Reading an antibody interface with a MerR regulatory protein

The starting design is an antibody Fv that sits across helices of its target, a MerR HTH family regulatory protein from Synechococcales, and over a nearby pair of strands joined by a short loop.

Target: MADDLLIPDDDEGCTVALEELLAASGLGHEEVIELVQFGVFRCAQHAPVWTFHVHTVSLARRAARLRDDFGLNVSGMALALTYLERIEALEGRLRELESQLPR

Starting design: VH: EVQLLESGGGLVQPGGSLRLSCAASGFIFSRYDMSWVRQAPGKGLEWVSAIDGEDGSTYYADSVKGRFTISRDNSKNTLYLQMNSLRAEDTAVYYCAKDILQTIGLGFWGQGTLVTVSS VL: DIVMTQSPDSLAVSLGERATINCKSSQSLKYGGSTIQYLAWYQQKPGQPPKLLIYWASYRQSGVPDRFSGSGSGTDFTLTISSLQAEDVAVYYCQQVLQYPSTFGQGTKVEIK

Computed backbone of the complex, before any changes:
């Protein structure tokens, strides 16, 4: 579970600079660093800059809301994001399977 | 907790070889850049080599390029430094170090292992 | 290679007084339009490995006391200890983390006067 990526594992989709991520989400850079270390965010490196996939912006906004609404620390944000993303993926699969059913 | 433990240092004659090892624990080893930094007795710090955690690219200081080889074994959580054609100026304590993340700095250091190259 | 030059080589300061260490790089430690300054500061006490104090020129690493601060941009950087304590006796190093090969300054020894 800790090895699962929440964000696509390719560099071509990583176009959001750290400064943009911070401004758009309201996270501090220390929180982003920790979320990368937890494996929740992936930063691509084209040294010396860090860039993030655009989906990371939505995850970061969600993390900031969880911190603000529930008082979660960074490890709590990481855990919550992991399972919320999993639930949404499963719900998407369920809708896809339901669309294949006869009327 | 991050822990780094170097081994393999010792006394060697000029032109000789040694291989240093660094046992790592407390983090997902395969995800992080690792570095070797050395310090000659009574002298300052000198960056020696790094290996990228994502793509395995290797980088060397000019003073060691062509003689030293950094490598890692992710299945054993171990970093290596193969040192060939050793010279007196390679005498130093060799530290294994882990970046916090690339371009932040070396947040975690081992205790070091002494390499002495003596003619 | 980027050459890092520290000044002074050694510094004697009375307890409770301010200590100032300078670091100059041979080229700018900025990249592109980013505001990040790719410089780290380390403290090394006798018989110990170095300890990261400051990253990106001005941000304190977790657990580092408030009396340590970093400043500067481009090629000129400063580490300040606002009120020197006995435990701050050490050698201090700057390091550029912008490009490989990475490079350290030669070190500045701080002593009690």
């Amino acid at each position: 579970m800790a090895d699962d990526l929440l964000i696509p594992d390719d560099d071509e989709g990583c176009t959001v600079a750290l400064e943009e991520l911070l401004a758009a989400s309201g996270l501090g850079h220390e929180e982003v660093i920790e979320l990368v270390q937890f494996g929740v965010f992936r930063c691509a490196q084209h040294a010396p800059v860090w860039t993030f996939h655009v989906h990371t912006v939505s995850l970061a906004r969600r993390a900031a809301r969880l911190r603000d609404d529930f008082g979660l620390n960074v490890s709590g944000m990481a855990l919550a994001l992991t399972y919320l993303e999993r639930i949404e993926a499963l719900e998407g699969r369920l809708r896809e399977l339901e669309s294949q059913l006869p009327r | 907790e991050v822990q780094l433990l170097e081994s393999g240092g010792g006394l060697v004659q000029p032109g000789g070889s040694l291989r240093l090892s660094c046992a790592a624990s407390g983090f997902i080893f395969s995800r992080y850049d690792m570095s070797w930094v050395r310090q000659a007795p009574g002298k300052g710090l000198e960056w020696v080599s790094a290996i990228d955690g994502e793509d395995g690219s290797t980088y060397y200081a000019d003073s060691v390029k062509g003689r030293f080889t950094i490598s890692r074994d992710n299945s054993k959580n171990t970093l290596y430094l193969q040192m060939n054609s050793l010279r007196a100026e390679d005498t130093a304590v060799y530290y294994c170090a882990k970046d916090i993340l690339q371009t932040i700095g070396l947040g975690f250091w081992g205790q070091g292992t002494l390499v002495t190259v003596s003619s | 290679d980027i050459v890092m030059t520290q000044s002074p080589d050694s510094l004697a300061v009375s307890l409770g007084e301010r200590a100032t260490i300078n670091c100059k790089s041979s080229q700018s430690l900025k990249y592109g339009g980013s505001t990040i300054q790719y410089l780290a500061w380390y403290q090394q006490k006798p018989g110990q490995p170095p300890k990261l104090l400051i990253y990106w020129a001005s941000y304190r690493q977790s657990g580092v006391p408030d009396r340590f601060s970093g400043s500067g941009s481009g090629t000129d950087f400063t580490l300040t200890i606002s009120s020197l304590q006995a435990e701050d006796v050490a050698v201090y190093y700057c390091q550029q983390v912008l490009q490989y090969p990475s490079t350290f300054g030669q070190g500045t020894k701080v002593e009690i006067k």

Every complex here is modelled, so structures and binding outcomes are predictions, not measurements. Numbering runs sequentially along each chain, not by an antibody scheme.

In CDR-H3, heavy-chain Leu101 and Ile104 rest on target Ile33 and Trp50. Light-chain Tyr31, Tyr38 and Leu98 gather around Pro48 in the target's loop, while light-chain Tyr55, Trp56 and Tyr59 meet target His29 on a helix. Each mutant is made from the best design so far, called the parent, and compared with it.

What happens with serine in place of heavy-chain Lys98 and glycine in place of heavy-chain Leu101?

Result: predicted affinity decreases sharply. Lys98 has no steady target contact, but Leu101 lies against target Ile33, Val36 and Trp50. The mutant cannot be placed reliably. Glycine probably leaves that hydrophobic patch uncovered, though either swap could also reshape CDR-H3.

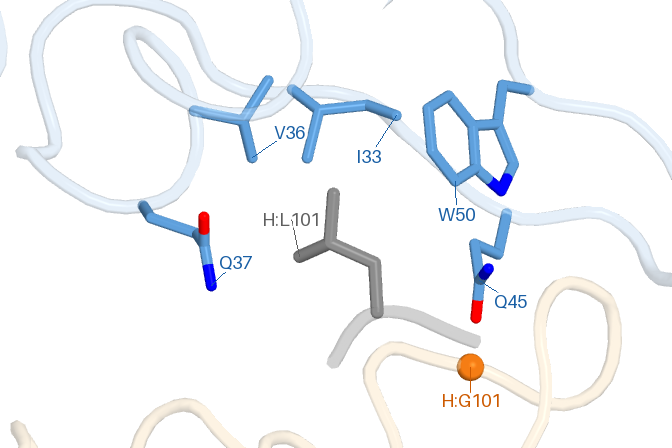
Glycine in place of heavy-chain Leu101, with the old side chain gray, the new residue orange, and target residues including Ile33, Val36 and Trp50 blue. The close-ups each come from a single predicted structure, whose polar contacts are dashed; only those that persist from model to model count as bonds in the text.

How about glutamine in place of heavy-chain Ile100 and lysine in place of light-chain Ile36?

Result: a large decrease in predicted affinity. Ile100 only grazes target Ile33 and Gln37, as Ile36 does target Leu18 and Glu19. The mutant's pose is uncertain, and such faint contacts do not explain the loss.

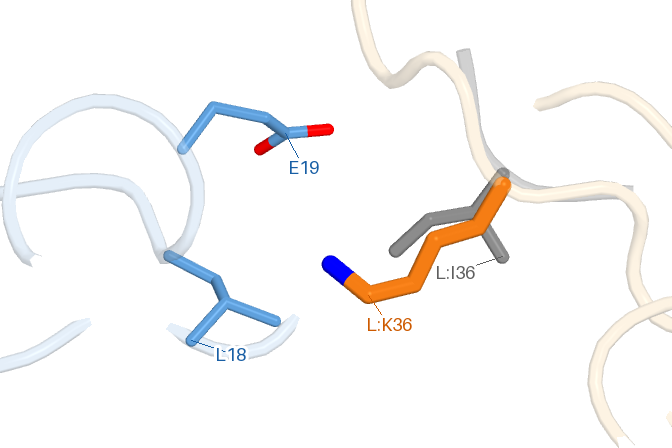
Lysine in place of light-chain Ile36, near target Leu18 and Glu19.

What do threonines in place of heavy-chain Ile28 and Gln102 do?

Result: predicted affinity increases, and this mutant becomes the parent. Position 28, in CDR-H1, has no steady contact before or after. Thr102 keeps the backbone hydrogen bond to target Trp50 and leans on that residue instead of target Gln45, while heavy-chain Thr103 gains a hydrogen bond to the backbone of target Pro48. The shorter, branched side chain may seat CDR-H3 better, but neither swap is tested alone.

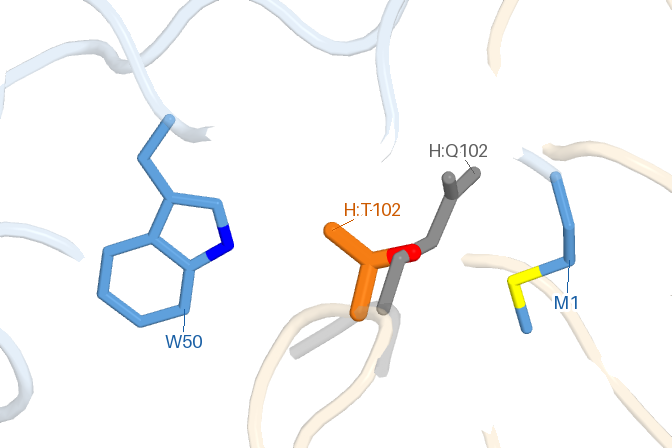
Threonine in place of heavy-chain Gln102, with target Met1 and Trp50.

What follows from glycine in place of heavy-chain Thr103 and valine in place of heavy-chain Ile104?

Result: predicted affinity decreases. In the parent, Thr103 touches target Pro48 and bonds to its backbone, and Ile104 meets target Ile33 and Trp50. Both swaps trim side chains at the interface, which may loosen the fit, though there is no dependable pose to check.

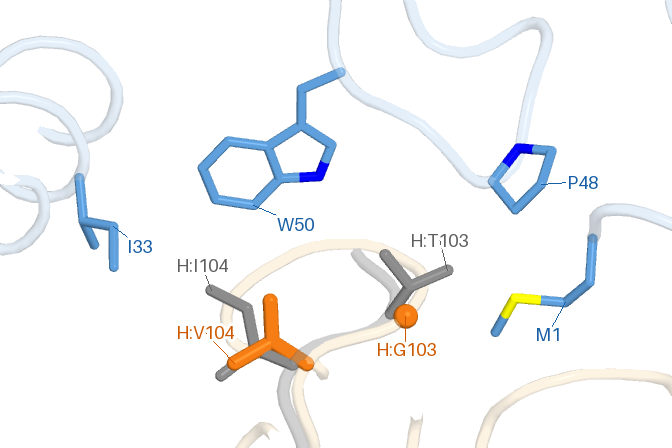
Glycine and valine in place of heavy-chain Thr103 and Ile104, near target Ile33, Pro48 and Trp50.

And if valine in place of heavy-chain Ile104 comes with tyrosine in place of heavy-chain Glu54?

Result: predicted affinity decreases steeply. Glu54, in CDR-H2, lies against target Gln45 in the parent. With the new contacts unresolved, a poorly accommodated ring and valine's shorter reach toward target Ile33 and Trp50 are both possible causes.

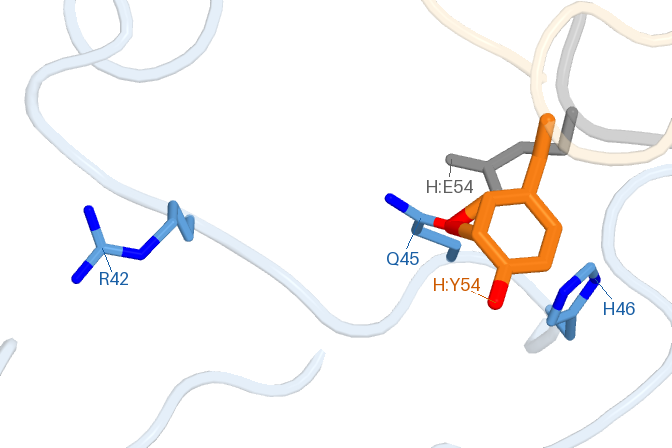
Tyrosine in place of heavy-chain Glu54, near target Arg42, Gln45 and His46.

How does the design take phenylalanine in place of light-chain Ser34 and methionine in place of light-chain Val97?

Result: there is a large decrease in predicted affinity. Ser34, in CDR-L1, makes a hydrogen bond to target Glu19 that a phenyl ring cannot supply. Val97 has no steady contact, so any effect there may be indirect. No clear binding arrangement emerges.

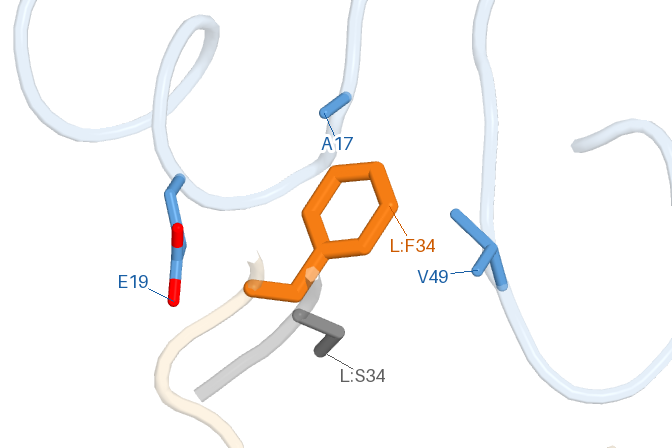
Phenylalanine in place of light-chain Ser34, near target Ala17, Glu19 and Val49.

What about serine in place of heavy-chain Asp52 with glycine in place of heavy-chain Thr103?

Result: predicted affinity increases greatly, and both swaps pass into the new parent. Position 52 makes no steady contact either way, and Gly103 only brushes target Pro48, but the binder shifts. Heavy-chain Glu54 now reaches target Ala44, heavy-chain Leu101 meets target Gln45, and heavy-chain Thr102 adds a backbone hydrogen bond to that glutamine, while heavy-chain Ile104 leaves target Ile33.

Glycine may let CDR-H3 settle against the target's strands, and removing an aspartate may suit this acidic target. The same glycine accompanied a decrease when paired with heavy-chain Val104, so its partner swap matters.

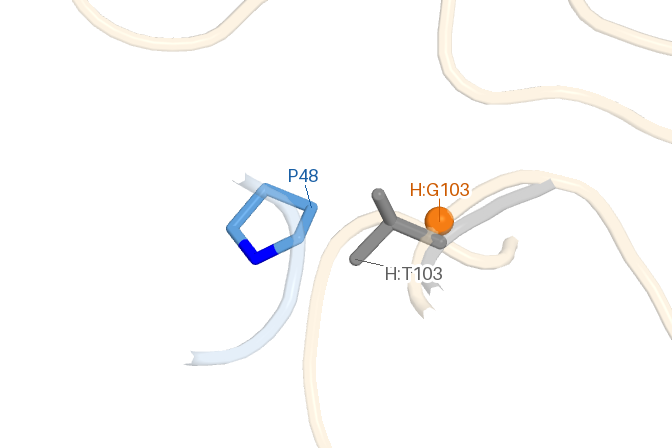
Glycine in place of heavy-chain Thr103, beside target Pro48.

What comes of asparagine in place of heavy-chain Ile100 and tyrosine in place of heavy-chain Phe108?

Result: a decrease in predicted affinity. Asn100 still skims target Gln37 but loses isoleucine's faint touch on target Ile33, and Tyr108 loses phenylalanine's on target Gln37. These small changes explain little, though CDR-H3 may prefer nonpolar residues here to hold its shape.

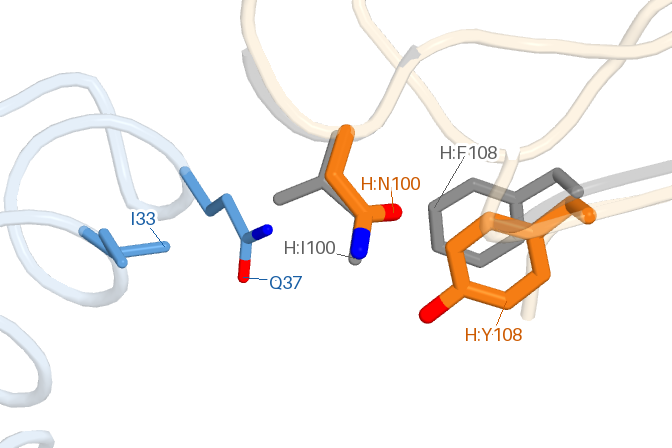
Asparagine and tyrosine in place of heavy-chain Ile100 and Phe108, near target Ile33 and Gln37.

How do threonine in place of light-chain Tyr59 and phenylalanine in place of light-chain Leu98 fare?

Result: predicted affinity decreases greatly. Tyr59, in CDR-L2, rests on target His29, while Leu98, in CDR-L3, now just grazes target Ala47 and Pro48. The mutant has no trustworthy pose, but it may lose useful ring packing at one site or crowd the other.

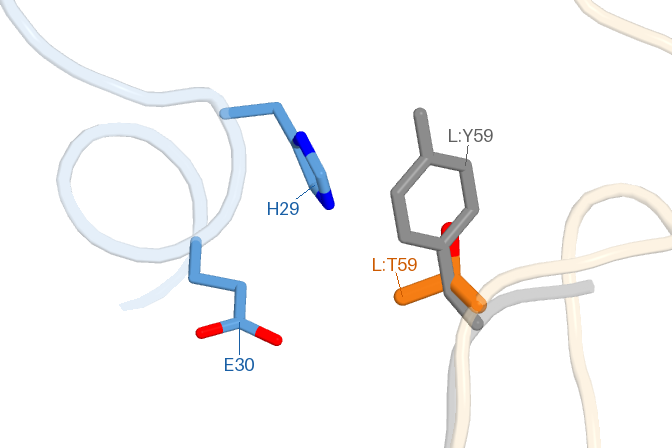
Threonine in place of light-chain Tyr59, near target His29 and Glu30.

What if aspartate stands in place of light-chain Tyr38, and tyrosine in place of light-chain Leu98?

Result: the decrease in predicted affinity is large. Tyr38 lies against target Pro48, which Leu98 touches lightly. Aromatic rings pair well with proline, and a small charged aspartate is probably a poor substitute, although the mutant's own contacts remain uncertain.

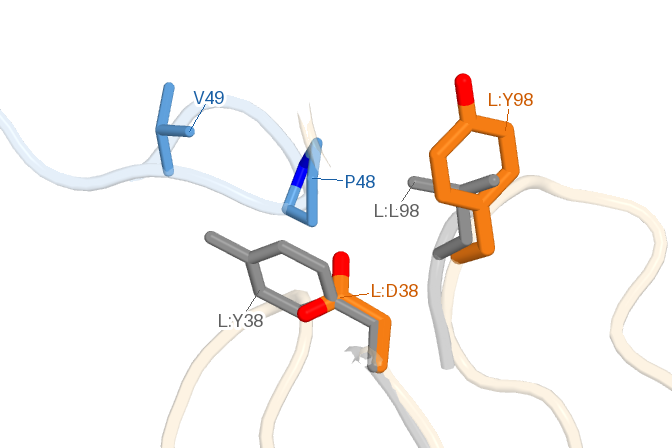
Aspartate and tyrosine in place of light-chain Tyr38 and Leu98, near target Pro48 and Val49.

What is the effect of asparagine in place of heavy-chain Glu54 and tryptophan in place of light-chain Tyr38?

Result: predicted affinity decreases sharply. Despite the like charge of nearby target Asp11, Glu54 lies along target Ala44, Gln45 and His46 and hydrogen-bonds to the glutamine's backbone. The shorter Asn54 hardly reaches this strand, and heavy-chain Arg31 loses its backbone hydrogen bond to target Gln45. Trp38 keeps the contact with target Pro48, so the loosened strand is the likelier cause.

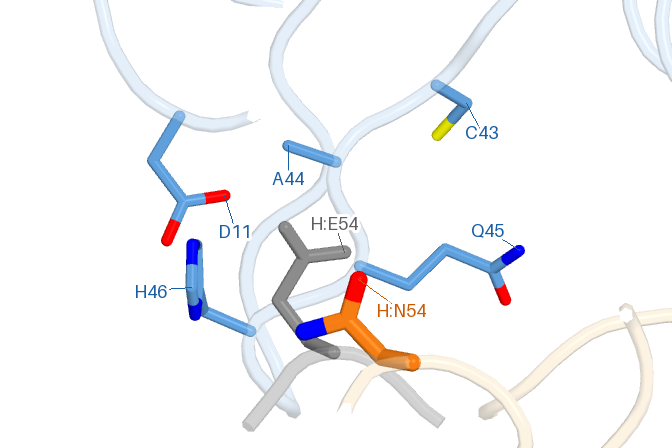
Asparagine in place of heavy-chain Glu54, near target Asp11, Ala44, Gln45 and His46.

Where do alanine in place of heavy-chain Ser52 and tyrosine in place of heavy-chain Gly103 lead?

Result: to a steep decrease in predicted affinity. Position 52 still has no steady contact. Tyr103 covers target Ala47 and Pro48, where glycine offered little, but heavy-chain Arg31 and Glu54 lose their hydrogen bonds to target Gln45. The added bulk may lever the binder off that strand, outweighing the new packing.

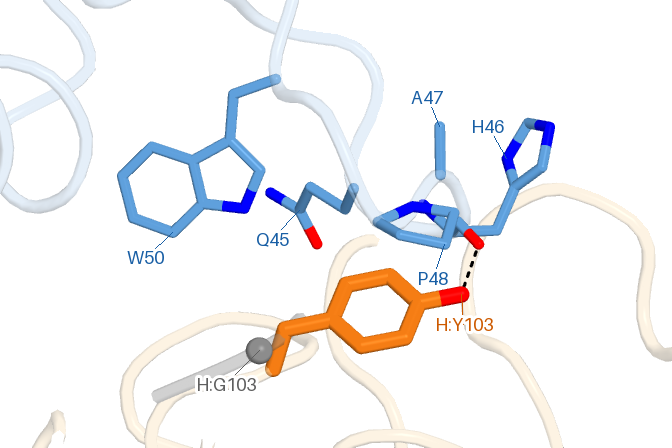
Tyrosine in place of heavy-chain Gly103, near target Gln45, Ala47, Pro48 and Trp50.

What happens with arginine in place of light-chain Ser34 and leucine in place of light-chain Val97?

Result: predicted affinity decreases by a wide margin. Arg34 trades serine's hydrogen bond to target Glu19 for a salt bridge and also meets target Val49, while position 97 still skims target Pro48. These local contacts do not explain the decrease. One clue is that heavy-chain Arg31 again loses its bond to target Gln45.

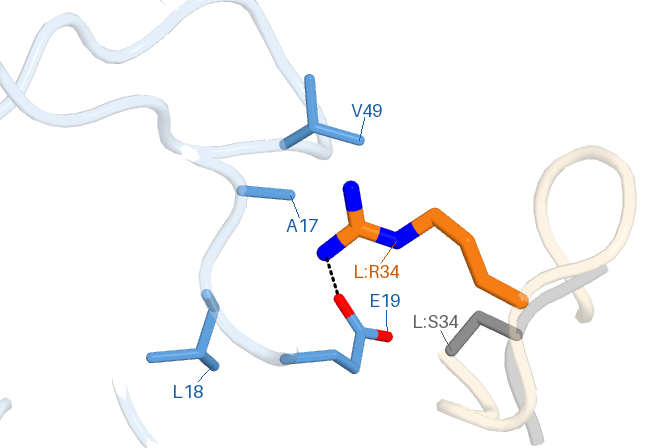
Arginine in place of light-chain Ser34, near target Glu19 and Val49.

How about serine in place of heavy-chain Tyr32 and leucine in place of heavy-chain Ile100?

Result: a sharp decrease in predicted affinity. Tyr32, in CDR-H1, brushes target Val36, Gln37 and Gln45, and Ile100 brushes target Ile33 and Gln37. The mutant cannot be positioned with confidence. Perhaps these residues brace the binding loops, a role their target contacts would not reveal.

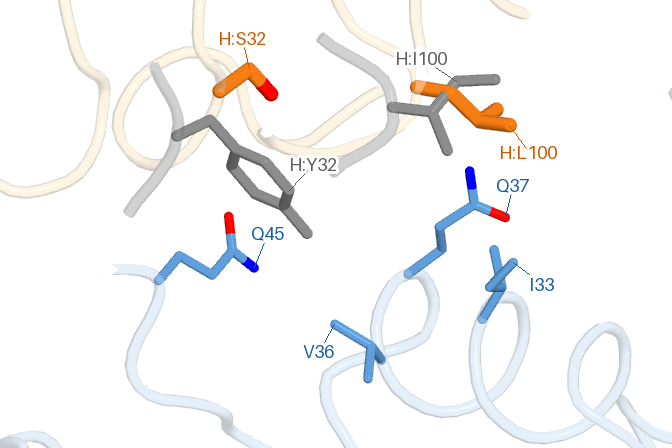
Serine and leucine in place of heavy-chain Tyr32 and Ile100, near target Ile33, Val36, Gln37 and Gln45.

What do tyrosine in place of heavy-chain Arg31 and asparagine in place of heavy-chain Ile104 bring?

Result: predicted affinity decreases greatly. Arg31 sits near the like-charged target Arg42 but makes its backbone bond to target Gln45, and Ile104 rests on target Trp50. The new pose is doubtful. A polar amide beside the tryptophan may cost more than any relief of repulsion returns.

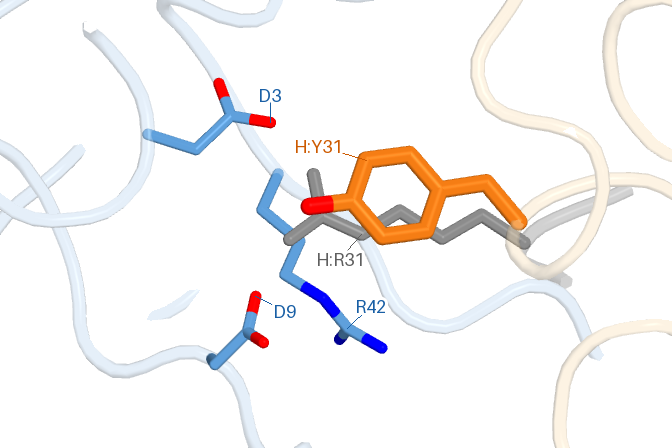
Tyrosine in place of heavy-chain Arg31, with target Asp3, Asp9 and Arg42.

What follows from tyrosine in place of heavy-chain Glu54 and asparagine in place of heavy-chain Gly103?

Result: predicted affinity shows a large decrease. Tyr54 keeps contact with target Ala44 and Gln45 but lacks glutamate's hydrogen bond and its packing against target His46. Asn103 presses on target Pro48 more than glycine did. New contacts form elsewhere, yet heavy-chain Leu101 leaves target Ile33 and Gln45, and heavy-chain Arg31 loses its backbone bond, suggesting a poorer overall fit.

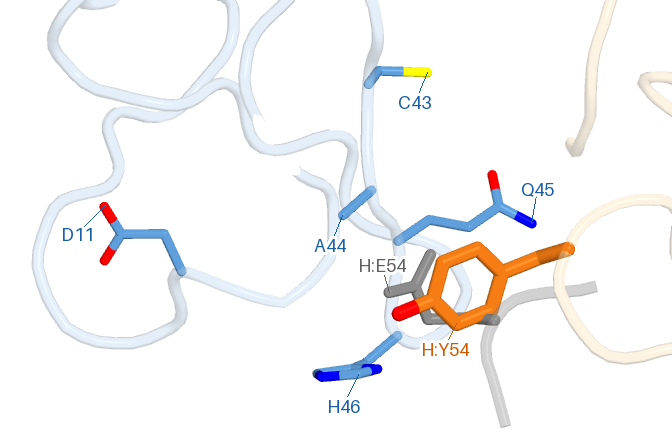
Tyrosine in place of heavy-chain Glu54, near target Asp11, Ala44, Gln45 and His46.

The best design overall carries heavy-chain Thr28, Ser52, Thr102 and Gly103, with the light chain unchanged. Its interface is modelled confidently, and its predicted affinity is far above that of the start.

Final design: VH: EVQLLESGGGLVQPGGSLRLSCAASGFTFSRYDMSWVRQAPGKGLEWVSAISGEDGSTYYADSVKGRFTISRDNSKNTLYLQMNSLRAEDTAVYYCAKDILTGIGLGFWGQGTLVTVSS VL: DIVMTQSPDSLAVSLGERATINCKSSQSLKYGGSTIQYLAWYQQKPGQPPKLLIYWASYRQSGVPDRFSGSGSGTDFTLTISSLQAEDVAVYYCQQVLQYPSTFGQGTKVEIK

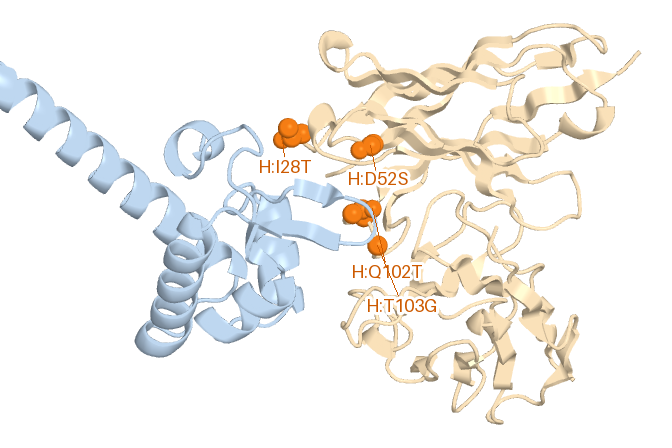
The final complex, with the target pale blue, the binder pale orange and the side chains that differ from the start as orange spheres.

Against this target, the predictions favor hydrophobic side chains at heavy-chain 101 and 104, which between them cover target Ile33, Val36 and Trp50. The intervening positions do best compact, with threonine at heavy-chain 102 and glycine at 103, the latter alongside heavy-chain Ser52. Along the strand bearing target Gln45, they favor glutamate at heavy-chain 54 and backbone hydrogen bonds from heavy-chain Arg31 and Thr102. They also favor keeping aromatic rings at light-chain 38 and 59, against target Pro48 and His29, and a small polar serine at light-chain 34 for target Glu19. Light-chain Tyr31, Tyr55, Trp56 and Tyr100 add further aromatic contacts, though no swap tests them.

Because the swaps come in pairs, each preference is an inference. The predictions argue against shrinking the hydrophobic anchors or making them polar, adding bulk at heavy-chain 103, treating lightly touching residues as free to change, and gaining a new contact at the expense of the hydrogen bonds to target Gln45.